# Reading the interface of a minibinder and a response regulator

The starting design is a 64-residue minibinder with two helices, set against a response regulator from Phenylobacterium.

Target: MGRVLVVEDDHAICAFITDVLEEAGLETVCVQTDRAAYAVLATSPTFRALVLDINLGSGTTGYDVGRFARQAIPDLPVIYMSGETSESSFEAFGVSDSEFLAKPFTRDELLSALRKHEARTLTQTEGP

Starting binder: QQEEEEEERKRIINAAIYLLKREVKDELRELAIKKGLDEETMMRIIKKLDEQFDALINIIRQIQ

Here is the predicted structure of the unmutated complex.
Amino acid sequence: MGRVLVVEDDHAICAFITDVLEEAGLETVCVQTDRAAYAVLATSPTFRALVLDINLGSGTTGYDVGRFARQAIPDLPVIYMSGETSESSFEAFGVSDSEFLAKPFTRDELLSALRKHEARTLTQTEGP
Amino acid sequence: QQEEEEEERKRIINAAIYLLKREVKDELRELAIKKGLDEETMMRIIKKLDEQFDALINIIRQIQ
């Protein structure tokens, strides 16, 4: 019953993502700054996935949050969101085995990205 | 256990370093804009800062 951490400074996008995920039965925690994300990840490293806006602050701030998160929670599924032409920076700076969602994205696109990681997690936890 | 408390302490220290790095990058970007530095020069300086903070993180992890 792990929660999904959402890092997004736009309250409307945060509400949209929360609605989509909770309708799918996934509890969410939304924070709006890299500072809040670092604090939560450092003290409660129990999230099942990270949905992260690359455009936090300036420069590579969003990618830094993703890198920190993988250090805190090894194998954490990470989904990066971006509204600009960030594909080359995602290839250069995104953590391994992560997903990229171009804004605007639909409910189905968000859920599909999570289900890729959900299927992987389910396989790892099922025993004979 | 003591190992779990140690790992949390490491995460908290690492988080503080990341927050410091972000603040330094913000100040540097602001100064670069005021001085009229071109984007390429600004990115080069920022990459150098990333290298220095990565080195600091590695040193701290090795002490443990």

Residues below belong to the binder unless identified as the target's. Helix 1 makes most of the contacts. R11 reaches target A42, while N14, A15, Y18 and L19 cover the area around target Y38 and F68. Further along, R22 pairs with target D34, and K21 and K25 with target D64.

All structures and binding outcomes here are predictions from modelled complexes, not measurements. Each round mutates the current lead, initially the starting design.

## Along helix 1

Problem 1. With E8D, L19I and K21E, would the binder hold the target more firmly?

Solution. No, the predicted hold is weaker. E21 gains a salt bridge to target R67 but now faces target D64 with a like charge. I19 keeps leucine's contacts, and D8 loses a faint one. The charge reversal may be costly, but it is not tested alone.

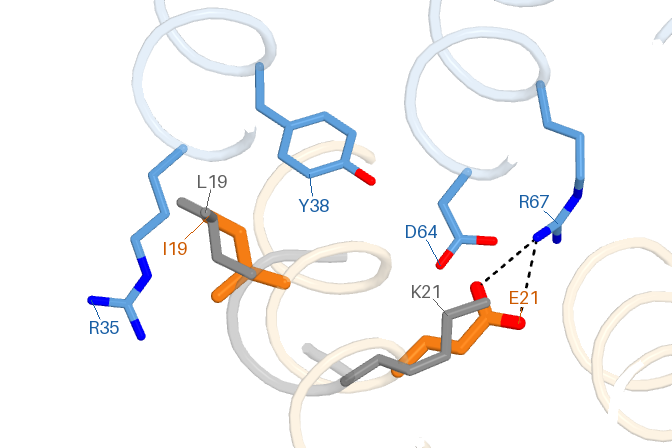
L19I and K21E near target R35, Y38, D64 and R67, with old side chains gray, new ones orange and target residues blue. In every panel, a dashed line is a polar contact in that particular model; the text goes by what most predictions agree on, which may be fewer bonds.

Problem 2. Would K21M disrupt binding?

Solution. No, predicted binding looks undisturbed. Neutral methionine gives up both the attraction to target D64 and the repulsion from target R67, which may roughly cancel. The current lead stays.

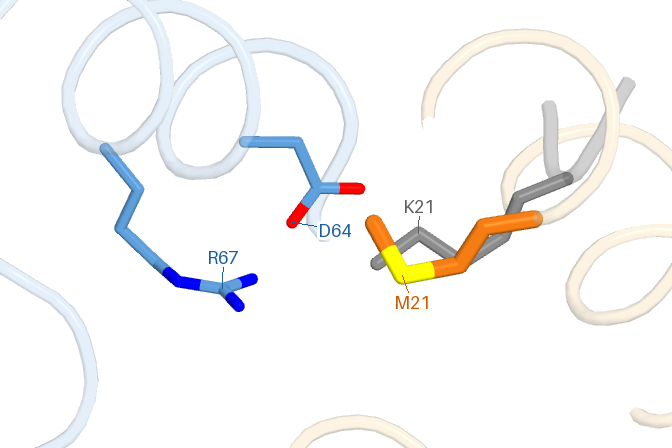
K21M beside target D64 and R67.

Problem 3. Do R22F, E23A and K47R hurt binding?

Solution. Yes, predicted binding suffers. Phenylalanine cannot replace R22's salt bridge to target D34, while E23 and helix 2's K47 only graze the target to begin with. The mutant cannot be placed reliably, so the cause stays open.

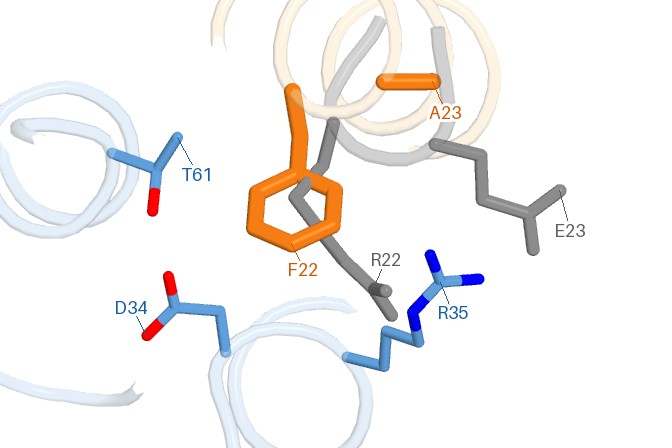
R22F and E23A near target D34, R35 and T61.

Problem 4. Would Y18E give a firmer hold?

Solution. No, the predicted hold is far weaker, and no dependable binding arrangement emerges. Y18 lies against target Y38, D64 and F68. Glutamate probably fails because it removes a broad aromatic surface and brings negative charge near that aspartate.

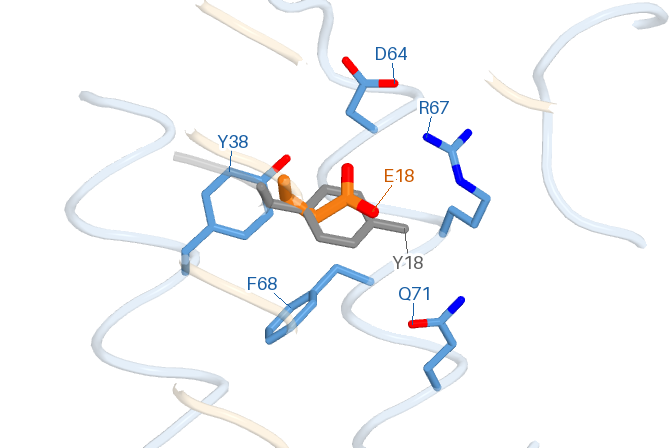
Y18E among target Y38, D64, R67, F68 and Q71.

## Around the target's A42 and F68

Problem 5. Would I12F disrupt binding?

Solution. No, it enhances predicted binding. On helix 1, isoleucine only brushes target A42, whereas phenylalanine rests on both target A42 and T43. The larger ring likely buries more of these small residues. This becomes the current lead.

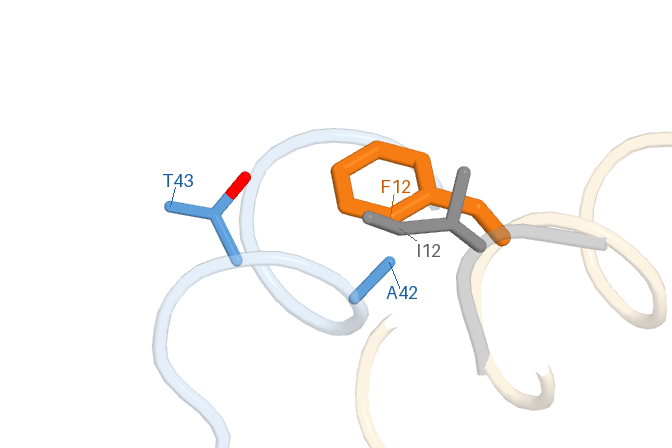
I12F beside target A42 and T43.

Problem 6. Do Y18F and R61W hurt binding?

Solution. No, the pair is predicted to help, and both carry forward. F18 loses tyrosine's hydrogen bond to target Q71 but keeps the ring's contacts, suggesting the hydroxyl is dispensable. On helix 2, R61 skims target Q71 and W61 makes no lasting contact. These contacts do not explain the gain.

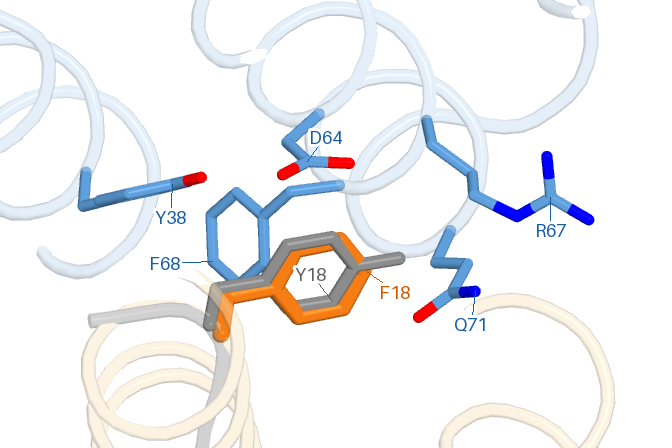
Y18F among target Y38, D64, R67, F68 and Q71.

Problem 7. Would A15M, K47V and D54E tighten the hold?

Solution. No, they loosen it in the prediction. M15 adds target A42 to alanine's contacts, and V47 still meets target F93. On helix 2, however, the longer E54 loses aspartate's salt bridge to target R67 and hydrogen bond to target Q71. That loss is a plausible cause, though not isolated.

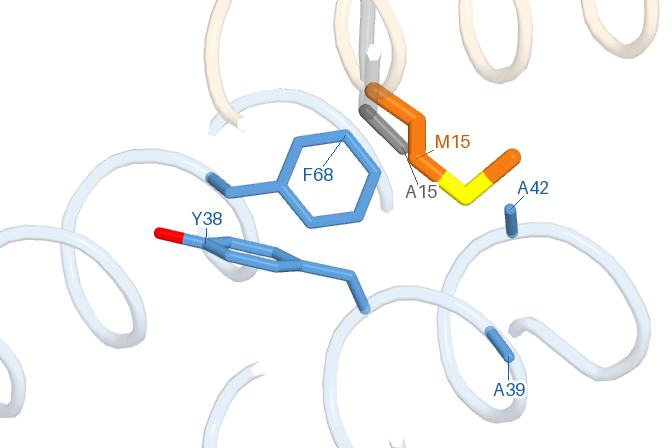
A15M near target Y38, A39, A42 and F68.

## The target's loop at S58 to T60 and its neighbours

Problem 8. Would K25R disrupt binding?

Solution. Yes, predicted binding weakens. Arginine keeps lysine's links to target T60 and D64 and adds a hydrogen bond to target T61, but I46 loses touch with target T60. The bulkier head may unsettle nearby packing, although the contacts give no clear answer.

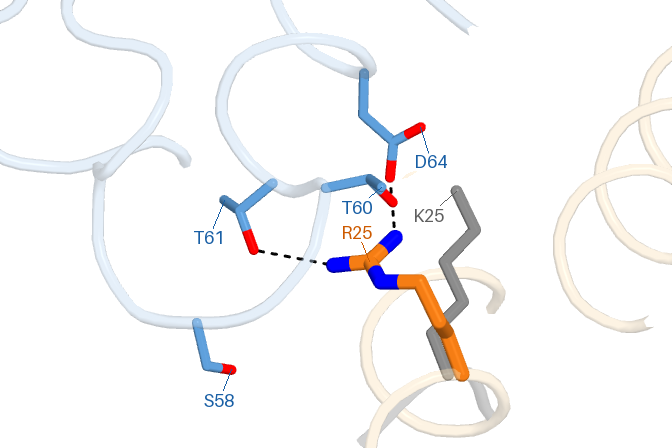
K25R near target S58, T60, T61 and D64.

Problem 9. Do R29H and D54N hurt binding?

Solution. Yes, they are predicted to hurt. On helix 1, H29 settles against target S58, which arginine only grazes. Uncharged N54 loses the bonds to target R67 and Q71, the likelier source of harm.

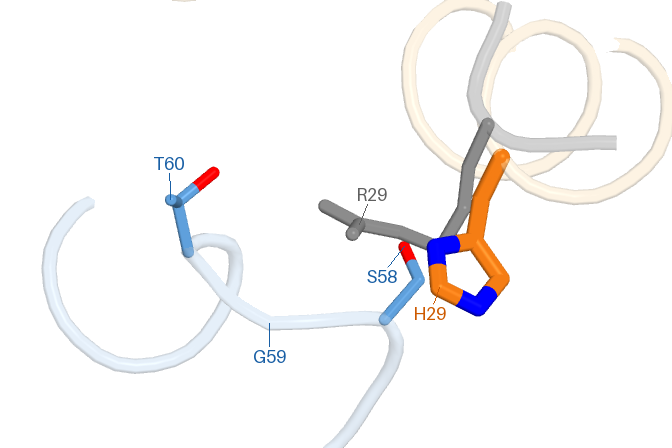
R29H beside target S58, G59 and T60.

Problem 10. With R22S, would the binder hold more firmly?

Solution. No, the predicted hold is about as firm as before. Serine swaps the salt bridge to target D34 for a hydrogen bond and removes a like charge beside target R35. The binder shifts, gaining backbone hydrogen bonds at target G59 while F18 leaves target R67 and Q71. These trades seem to balance, and R22 stays.

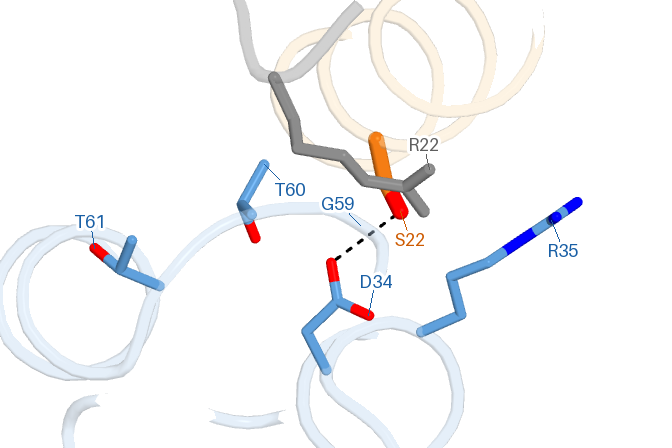
R22S near target D34, R35, G59, T60 and T61.

## Across both helices

Problem 11. Would F12T, M43L and D50Q disrupt binding?

Solution. Yes, predicted binding is severely disrupted. Small, polar T12 gives up most of the ring's contact with target A42 and T43. On helix 2, L43 keeps target F93 but loses target S89, and Q50 removes a like charge near target D64. Round 5 makes F12T a suspect, but blame may be shared.

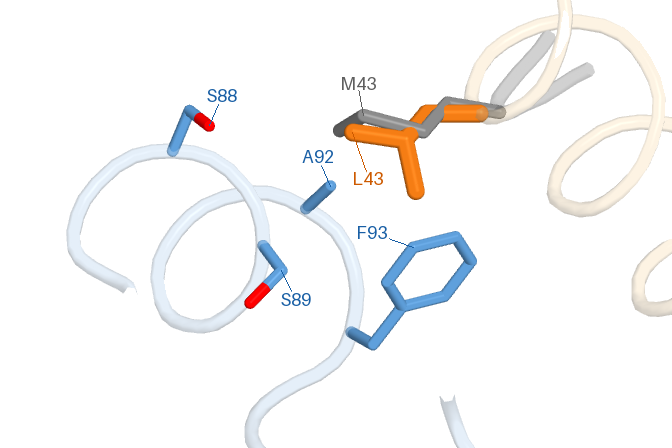
M43L near target S88, S89, A92 and F93.

Problem 12. Do R11N, F18W and D54E hurt binding?

Solution. Yes, the predicted damage is large. N11 keeps the backbone hydrogen bond to target A42 but cannot reach target P45 or A72. W18 retains most ring contacts and hydrogen-bonds to target Q71. E54 pairs with target R67 this time but loses target Q71. No single mutation can be blamed.

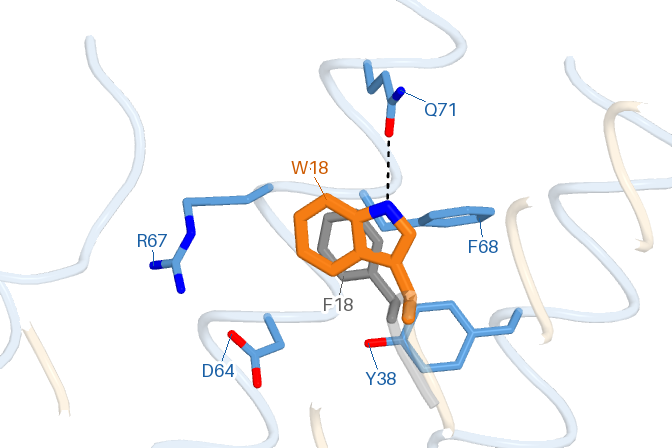
F18W among target Y38, D64, R67, F68 and Q71.

Problem 13. Would R11V give a firmer hold?

Solution. No, the predicted hold is weaker. Valine touches target A42 and F68, but loses the backbone hydrogen bond and the reach to target P45 and A72. Arginine seems to suit this spot by combining length with a hydrogen-bonding tip.

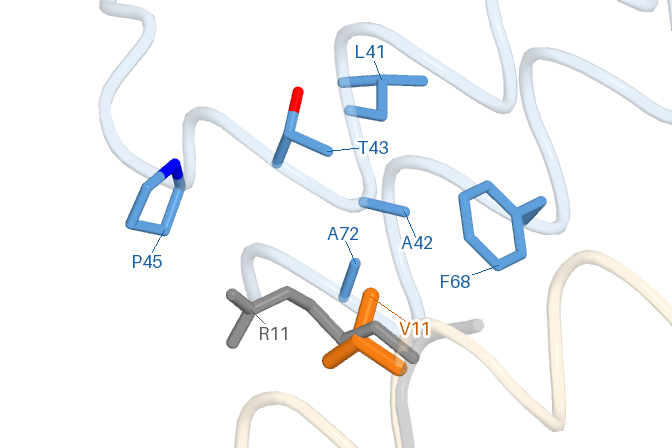
R11V near target A42, P45, F68 and A72.

Problem 14. Would E27K disrupt binding?

Solution. No, it enhances predicted binding and joins the current lead. Neither side chain at this helix 1 position keeps contact with the target, so the interface offers no direct explanation. A change in the binder's overall charge is one possibility.

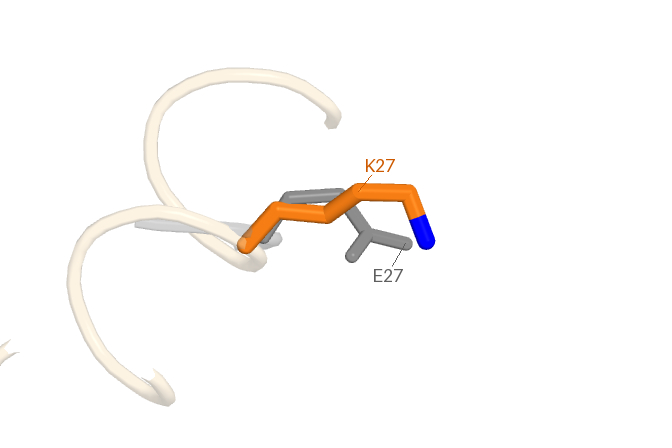
E27K, with no target residue close enough to draw.

Problem 15. Do F12I, L19V and I63L hurt binding?

Solution. Yes, predicted binding declines. V19 still meets target R35 and Y38, and position 63, in the binder's tail, stays off the interface. I12 only skims target A42 and T43, undoing round 5's gain, which probably contributes.

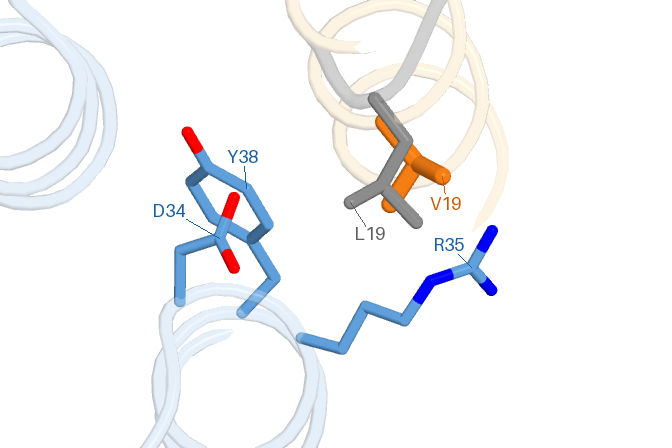
L19V near target D34, R35 and Y38.

## Facing the target's R67, F68 and Y38

Problem 16. With D54N alone, would the binder hold more firmly?

Solution. No, the predicted hold is far weaker. Asparagine is about aspartate's size but uncharged, and it loses both the salt bridge to target R67 and the hydrogen bond to target Q71. D50 pairs with that arginine instead, apparently without compensating. Negative charge at position 54 seems important.

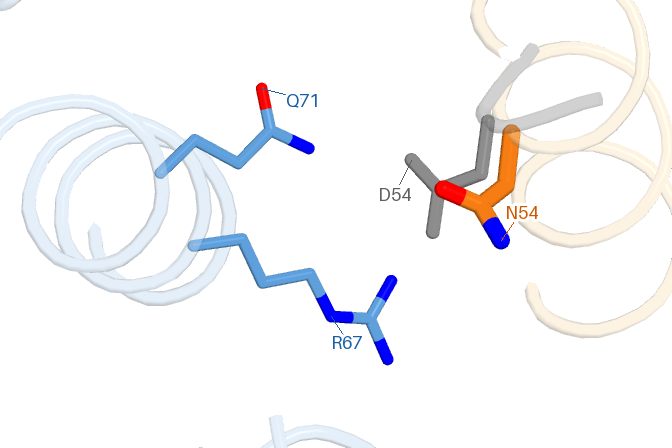
D54N beside target R67 and Q71.

Problem 17. Would L19V with D54N disrupt binding?

Solution. Yes, predicted binding drops sharply. V19 preserves the contacts with target R35 and Y38, while N54 again loses its bonds. D54N alone causes a large drop, so this says little about valine.

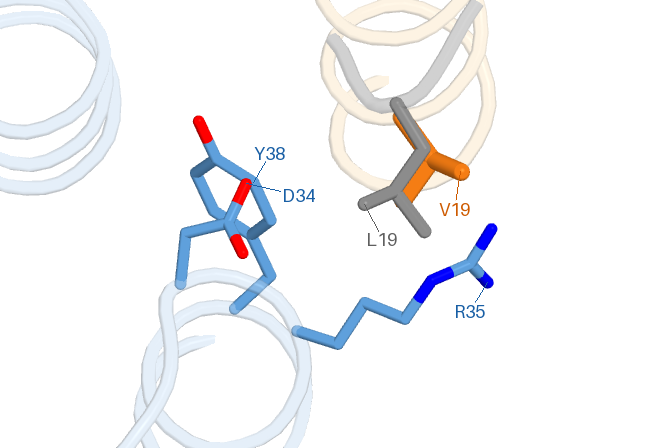
L19V near target D34, R35 and Y38.

Problem 18. Do N14A, L19V and D54N hurt binding?

Solution. Yes, they are predicted to hurt, though less than round 17's pair. N54 still lacks its bonds, and V19 now loses target R35. But A14 nestles against target F68, which asparagine only grazes in the current lead. As the sole sequence difference from round 17, N14A appears to soften the loss.

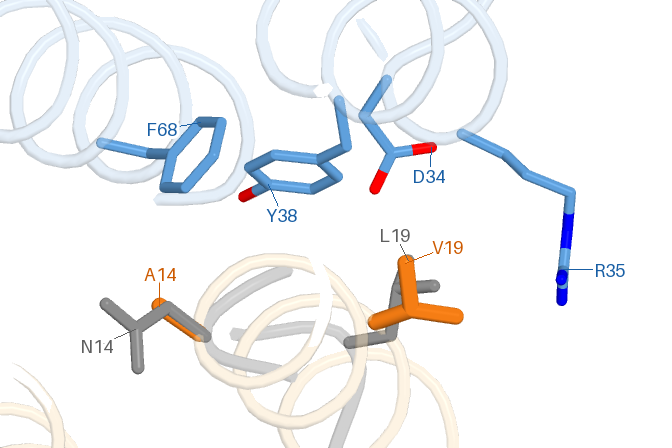
L19V and N14A near target D34, R35, Y38 and F68.

Problem 19. Would N14A, E39D and F53Y give a firmer hold?

Solution. Yes, the predicted hold is firmer, and all three are kept. Small, nonpolar A14 again sits against target F68, and W61 gains packing and a hydrogen bond with target Q71. Positions 39 and 53, on helix 2, make no lasting target contact before or after. Round 18 points to N14A, though the others may contribute.

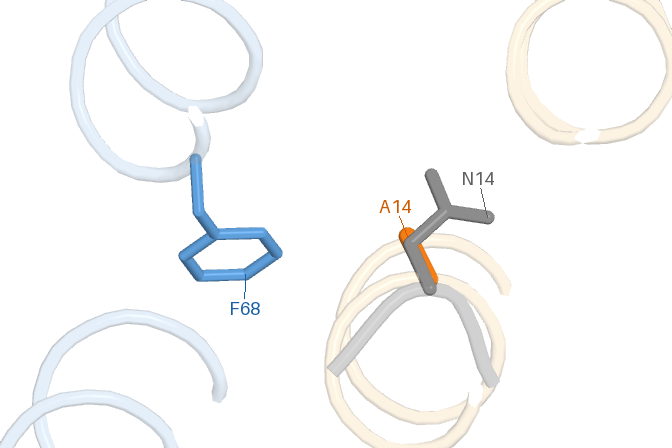
N14A beside target F68.

## What this target wants

The best design carries I12F, N14A, Y18F, E27K, E39D, F53Y and R61W. It is predicted to bind far better than the starting design, with a confidently modelled interface.

Final binder: QQEEEEEERKRFIAAAIFLLKREVKDKLRELAIKKGLDDETMMRIIKKLDEQYDALINIIWQIQ

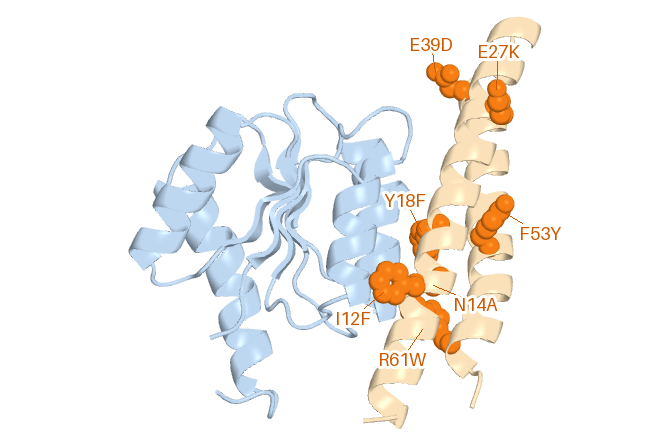
The final complex, with the target pale blue, the binder pale orange and side chains that differ from the start as orange spheres.

On helix 1, the predictions favor phenylalanine at 12 over target A42 and T43, and at 18 against target Y38 and F68. They favor long, hydrogen-bonding arginine at 11, lysine at 25 by target T60 and D64, and probably alanine at 14. A15 and L19 complete this surface, though neither is varied alone. Lysine at 27 helps without touching the target.

On helix 2, the clearest predicted preference is aspartate at 54, engaging target R67 and Q71. M43, I46 and K47 cover target F93, and W61 lies against target F68, Q71 and A72, but their separate contributions are untested.

The predictions argue against glutamate at 18, shorter side chains at 11, smaller ones at 12, arginine at 25, and neutralizing or probably lengthening D54. They tolerate methionine at 21 and serine at 22, where each original salt bridge comes with a like-charged target neighbour.